User: What is the target?

Advisor: It is an Arf-GAP domain-containing protein from a bilaterian animal, possibly just one domain of it.

User: Here is the target sequence: MSATARRKQEEKHLKLVRELGSRPHNRQCFECEQRGPTYIDITVGSFVCTSCSGILRGLNPPHRVKSISMTTFTEQEIEFLQSHGNEALLQLSRVEEGLQAEAIQPVFTM

And the starting 71-residue minibinder: QKITITREDVKSGKNKKRFEKIMKKKGLPFNSLFLAFVFGEISPEEFLKMSKSERIDIFIRFLEIIQKELQ

Predicted structure:
């Protein structure tokens, strides 16, 4: 792959990650809800803030985290993020019954 | 101290809230750890297709592991 083709592919991937980060729920940290996530937890496909990314990286086993602005993403990682993200992961993480569970949340249709 | 884990307390959210509080004090990300546990056991699609009872069983197994690690 030429240097020019590689640069264009990297620009495409950065654009896609920024577009994914602009989706609702991805605009706040998955763990603490602080707005403006700066990292991605690639292990689960969540968008997280800098502080939570440090905690995730320190786990045993560690989660794999990547900076949204300072790293490159593979095509496989982008596909993973497209099918995951904070909204889907919040749904997966809730097993309890009640108002904090699934019953209130979706206004999924007009 | 040992937390009693019951299906009723999982269904009500009581067990989750208590474990979340303890893990927050220790700086541990409860939901990310649970999701990593799920992804290591089954696919997210399979998990969502399970009955609520079966999903609770998986969550209880996760809580038992976490309690052991916190001891």
């Amino acid at each position: 792959m030429s240097a020019t083709a590689r640069r264009k592919q990297e620009e495409k991937h950065l654009k896609l990650v920024r577009e994914l980060g602009s989706r609702p729920h991805n605009r706040q940290c998955f763990e603490c809800e602080q707005r403006g996530p700066t990292y991605i937890d690639i292990t689960v496909g969540s968008f997280v803030c800098t502080s939570c990314s440090g905690i995730l990286r320190g786990l045993n086993p560690p989660h794999r985290v990547k900076s949204i602005s300072m790293t490159t993403f593979t095509e496989q990682e982008i596909e993973f993020l497209q099918s995951h993200g904070n909204e889907a992961l919040l749904q997966l993480s809730r097993v309890e019954e009640g108002l904090q569970a699934e019953a209130i949340q979706p206004v999924f249709t007009m | 101290q040992k937390i009693t884990i019951t299906r009723e307390d999982v269904k009500s959210g009581k067990n989750k809230k208590r474990f979340e509080k303890i893990m927050k004090k220790k700086g541990l990300p409860f939901n990310s750890l649970f999701l990593a546990f799920v992804f290591g056991e089954i696919s997210p699609e399979e998990f969502l297709k399970m009955s609520k009872s079966e999903r609770i069983d998986i969550f209880i197994r996760f809580l038992e592991i976490i309690q052991k690690e916190l001891q």

Where is the site?

Advisor: It spans the target's loop around F30 and E31, V44, the patch from I55 to H63, and the stretch from S83 to E97. All structures and effects here are computed, with each outcome resting on a predicted interface rather than a measurement.

User: Binder P29, in a loop, rests against target E31, I55, L56 and L59. Is P29→I likely to gain or lose affinity?

Advisor: It is predicted to lose affinity, and no reliable pose emerges. Isoleucine is also hydrophobic, so proline's compact ring or backbone constraint may be what matters.

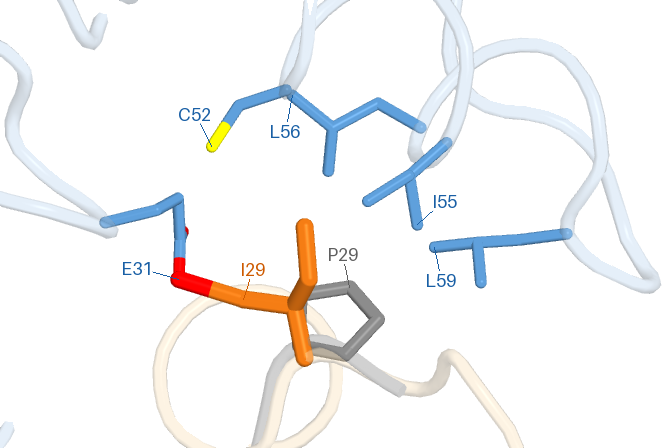
P29→I near target E31, I55, L56 and L59, with the old side chain gray, the new one orange and target residues blue. Here and below, any dashes link polar atoms that lie close in one sampled model; only those that persist from model to model count as bonds in the text.

User: Binder S32 in helix 3 hydrogen-bonds to target E31, and L48 in helix 4 touches target L92. Does binding drop with S32→A/L48→D?

Advisor: Yes, predicted binding drops, leaving the pose uncertain. Alanine lacks serine's hydroxyl, and aspartate brings charge to a hydrophobic contact; either could be responsible.

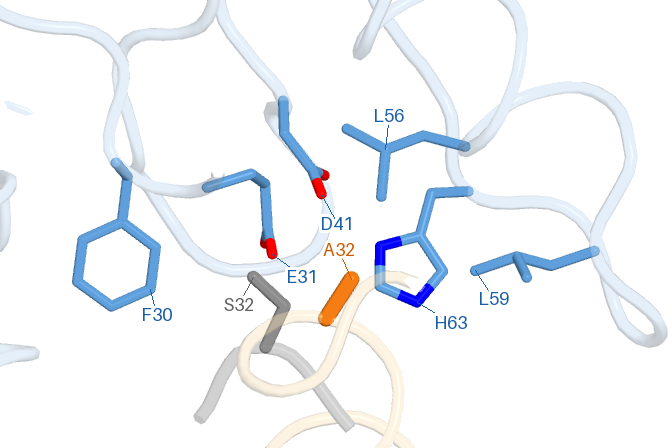
S32→A near target F30, E31 and H63.

User: Binder L35, also in helix 3, nestles among target F30, V44, L89, L92 and S93. Would S32→H/L35→M, which also replaces the serine bonded to E31, outcompete the parent sequence?

Advisor: No, it is expected to lose by a wide margin, with no trustworthy pose. Histidine may crowd E31, though methionine's share is unknown.

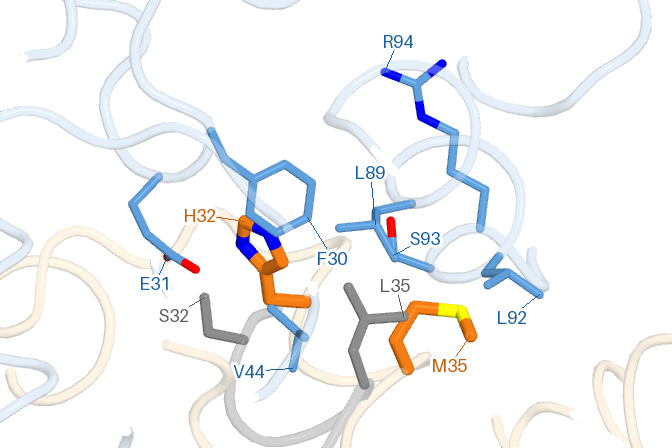
S32→H/L35→M laid onto the parent's pose, near target F30, E31, V44 and L92.

User: Binder K16 in helix 2 bonds to the target's S93 backbone and pairs with E96, while F59 in helix 5 touches target V95. How does K16→N/F59→Y fare?

Advisor: Predicted affinity holds about steady. N16 lies against V95, and Y59 keeps its V95 contact while bonding to the L92 backbone. That may offset losing K16's interactions and binder K11's contact with target E97. The parent sequence stays.

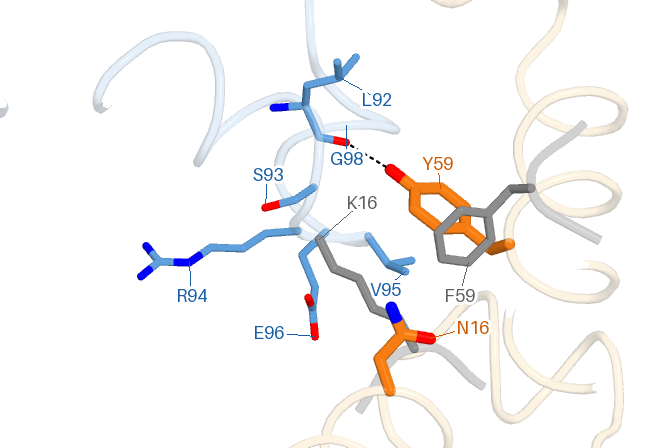
K16→N/F59→Y near target L92, S93, V95 and E96.

User: Binder N31 in helix 3 contacts target F30 and S93. Does N31→K lower binding?

Advisor: No, modelled binding climbs, and this candidate becomes the parent sequence. K31 lies along target F30 and E31, hydrogen-bonding to the former's backbone and, through its own backbone, to the latter. A long, positive side chain plausibly suits this acidic loop.

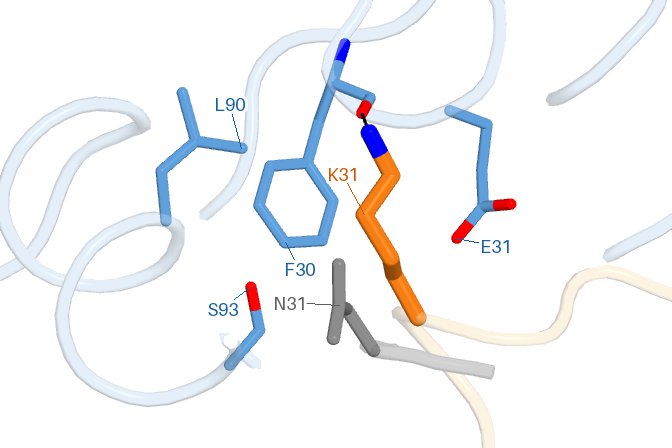
N31→K near target F30, E31, L90 and S93.

User: Binder V10 and K11 in helix 1 graze target E96, loop residue G27 grazes target I55, and S32 bonds to target E31. Would V10→Y/K11→N/G27→M/S32→F beat the parent sequence?

Advisor: No, it is predicted to fall far behind, without a dependable pose. Phenylalanine may not fit beside E31. Every candidate replacing S32 has lost, though always with other replacements present.

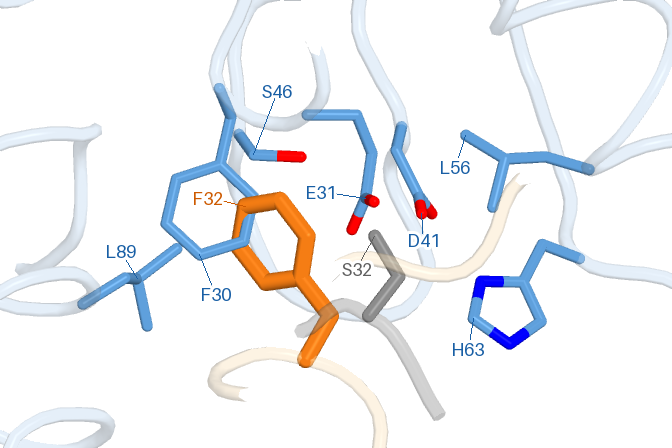
S32→F laid onto the parent's pose, near target F30, E31 and H63.

User: Back at binder P29, against target E31, I55, L56 and L59, does P29→R gain or lose affinity?

Advisor: It loses predicted affinity. R29 still meets E31, I55 and L56, and reaches C52, but leaves L59. With both isoleucine and arginine falling short, proline's particular shape seems important.

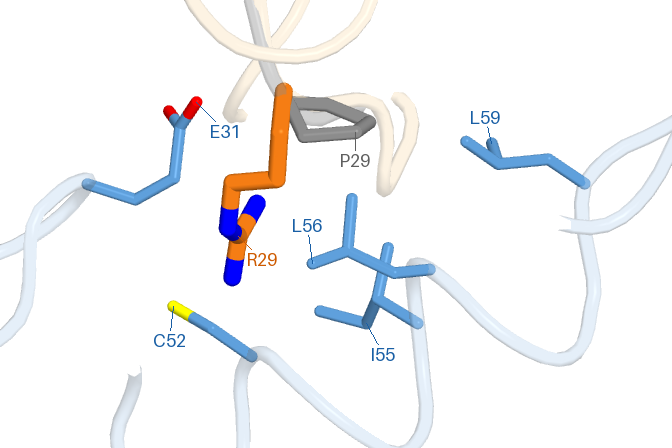
P29→R near target E31, C52, I55, L56 and L59.

User: Binder P44 in helix 4 touches target F108. Does binding fall with P44→L?

Advisor: No, computed binding rises, and the replacement carries forward. L44 contacts target H84 and L92 instead, probably extending the hydrophobic interface. Leucine also generally suits helices better than proline.

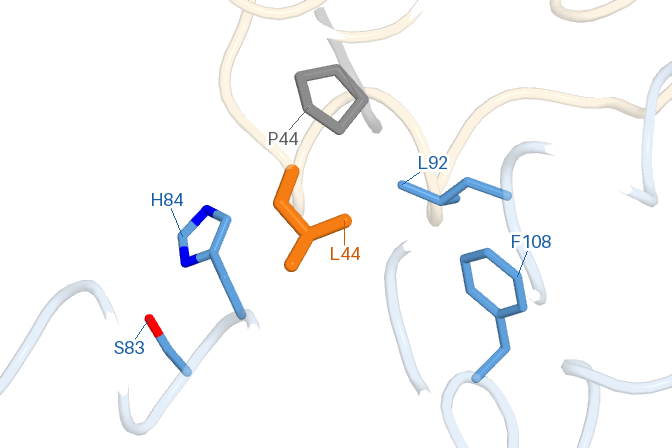
P44→L near target H84, L92 and F108.

User: Binder K11 and E69 now lack steady contacts, A36 brushes target T43, V44 and H63, and F47 leans on target L92. Would K11→A/A36→S/F47→A/E69→L outcompete the parent sequence?

Advisor: Yes, it is predicted to, and all four replacements are kept. A11 skims target V95, E96 and L99, S36 stays near V44 and H63, A47 still touches L92, and L69 has no stable contact. Elsewhere, binder K31 forms a salt bridge with target E33, while binder L48 and R55 engage target Q91. Less bulk might let the binder settle closer, but no single replacement can be credited.

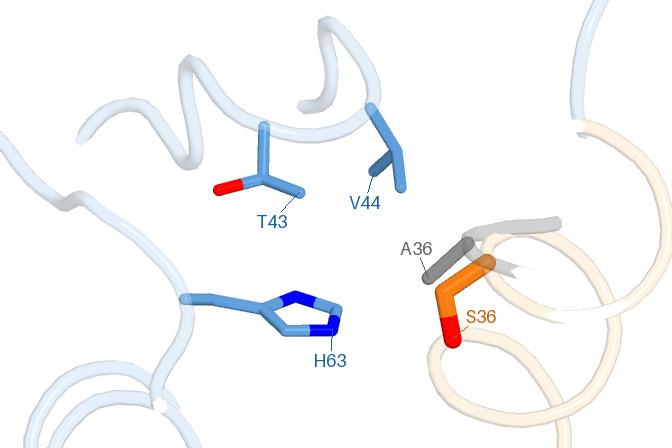
A36→S near target T43, V44 and H63.

User: Binder I56 in helix 5 only brushes target V95. Is I56→V likely to change affinity?

Advisor: Predicted affinity holds, and the parent sequence stays. Valine brushes V95 too, suggesting a peripheral position. The salt bridge from binder K31 to target E33 disappears without evident cost.

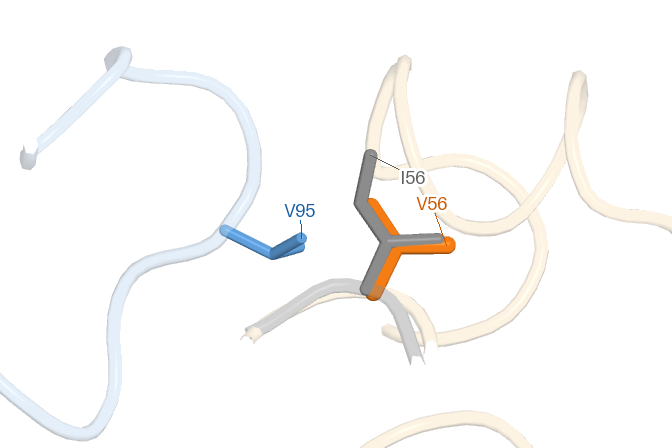
I56→V beside target V95.

User: In helix 3, binder L35 contacts target F30, V44, L89 and L92, and F39 contacts target V44, H84, L89 and L92. Does binding drop with L35→A/F39→L?

Advisor: No, predicted binding climbs, giving a new parent sequence. A35 retains F30 and V44, and L39 retains V44. Binder F34 and V38 now reach target L92 as A47 withdraws, and binder K31 reaches target L90. Together, the smaller side chains may let helix 3 seat more snugly.

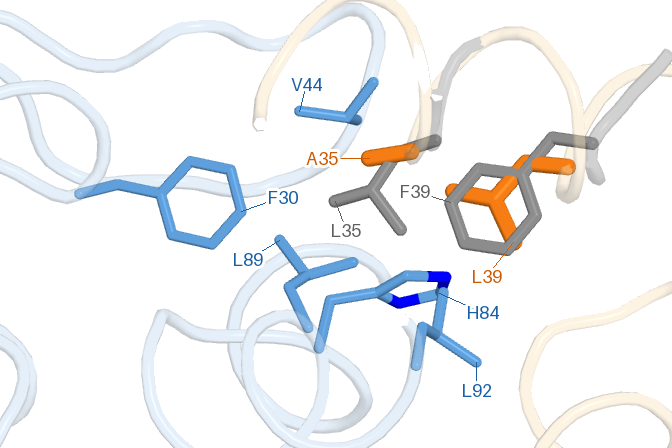
L35→A/F39→L near target F30, V44, H84, L89 and L92.

User: Binder K49 in helix 4 has no lasting target contact. Would K49→S outcompete the parent sequence?

Advisor: Probably not; they look evenly matched in the prediction, so it is not adopted. Serine makes no lasting contact either, consistent with a position outside the interface.

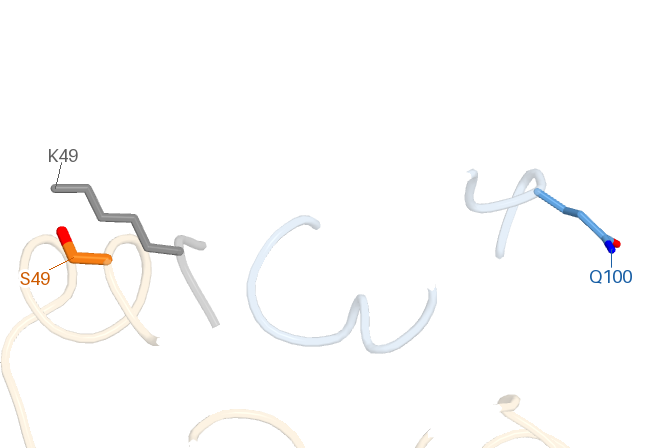
K49→S with target Q100.

User: Binder K31 touches target F30, E31 and L90 and pairs with E33. Does K31→D gain or lose affinity?

Advisor: It is predicted to lose a great deal. The binder adopts a different pose, where D31 has no steady partner. Aspartate is short and negative, so target E31 and E33 may repel it.

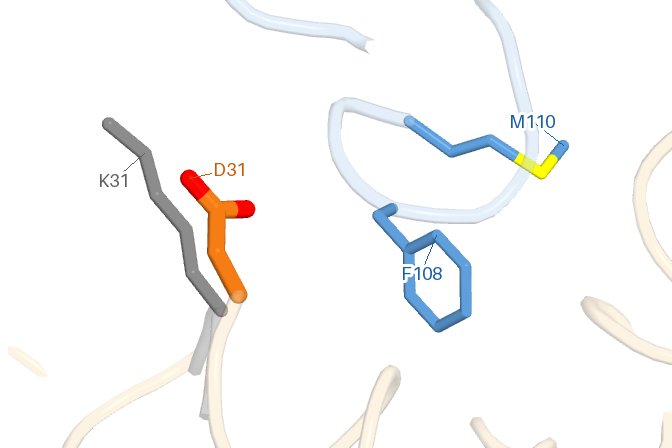
K31→D with the parent binder laid onto the new pose, near target F108 and M110.

User: Binder R55 in helix 5 bonds to the backbone of target Q91 and L92, while D9, K49 and I56 lack steady contacts. Does D9→G/K49→S/R55→K/I56→V reduce binding?

Advisor: Yes, modelled binding drops sharply. The pose shifts, and none of the new residues holds a contact. Binder K31, F34 and L44 lose target L90, L92 and H84 respectively, although binder K16 and L39 gain contacts. Glycine could loosen helix 1, or lysine could anchor less well; this candidate cannot distinguish them.

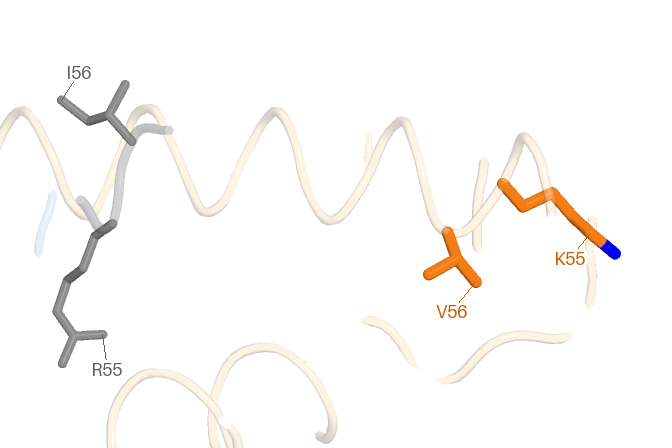
R55→K/I56→V with the parent binder laid onto the new pose and no target residue close enough to draw.

User: Would R55→K alone, replacing that arginine bonded to target Q91 and L92, beat the parent sequence?

Advisor: Probably not; the prediction puts them about level, so arginine stays. K55 bonds to the backbone of target Q91 and R94, apparently doing a similar job. The previous loss therefore points toward D9→G or the combination, since the other replacements are each tolerated alone.

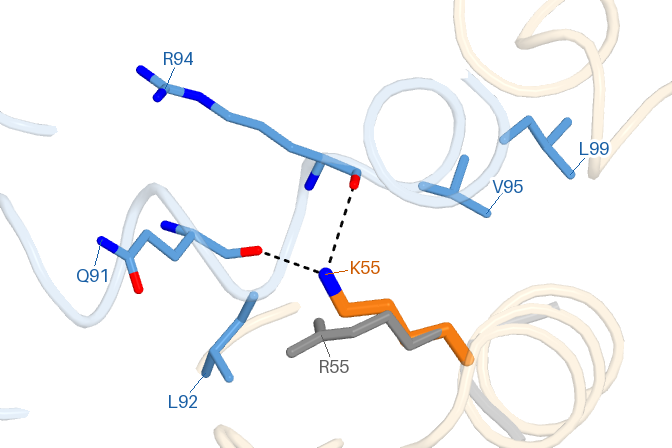
R55→K near target Q91, L92 and R94.

User: Binder L39 touches target V44, L44 touches H84 and L92, A47 grazes L92, and F59 touches S93 and V95. Is L39→G/L44→F/A47→E/F59→H likely to gain or lose affinity?

Advisor: It is expected to lose affinity. G39 gives up V44, F44 trades L92 for S83, and E47 sets a charge against L92. H59 keeps its neighbours and adds a bond to the S93 backbone. Poorer hydrophobic packing is a plausible cause, but the replacements cannot be separated.

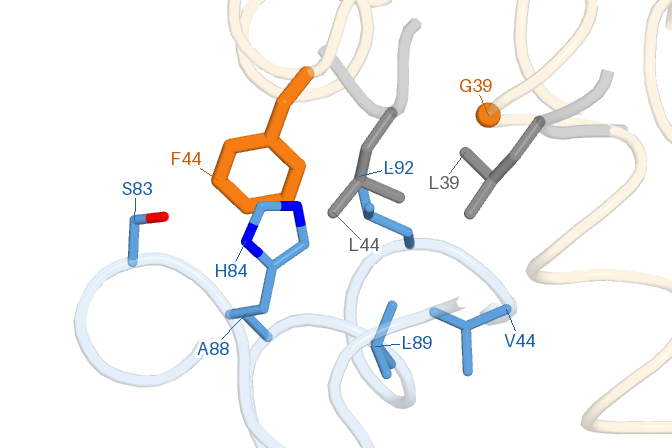
L39→G/L44→F near target V44, S83, H84 and L92.

User: Which design is best overall?

Advisor: The one carrying K11→A/N31→K/L35→A/A36→S/F39→L/P44→L/F47→A/E69→L. It is predicted to bind far better than the start, with a confidently modelled interface.

Its sequence is: QKITITREDVASGKNKKRFEKIMKKKGLPFKSLFASFVLGEISLEEALKMSKSERIDIFIRFLEIIQKLLQ

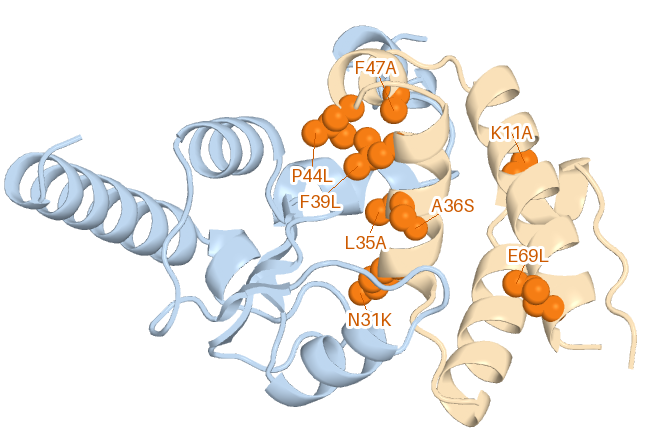
The whole final complex, with the target pale blue, the binder pale orange and side chains differing from the start as orange spheres.

User: What does this target want from a binder?

Advisor: The predictions favor an interface centred on helix 3 and the loop before it. They prefer proline at binder position 29, against target I55, L56 and L59, and lysine at 31, beside acidic target E31 and E33. Serine at 32 bonds to E31 and seems worth keeping, though it is never replaced alone.

They also favor modest hydrophobic side chains facing target V44, with alanine at 35 and leucine at 39 as a pair. Leucine at 44 covers target H84 and L92, with binder F34, V38 and L48 also surrounding L92. Arginine or lysine at 55 bonds to the target backbone around Q91, while positions 49 and 56 tolerate the replacements tried.

The clearest things to avoid are aspartate at 31 and isoleucine or arginine at 29. Bulk at 32, acidic residues facing L92 and glycine at 9 or 39 are also suspect, though only from combined replacements.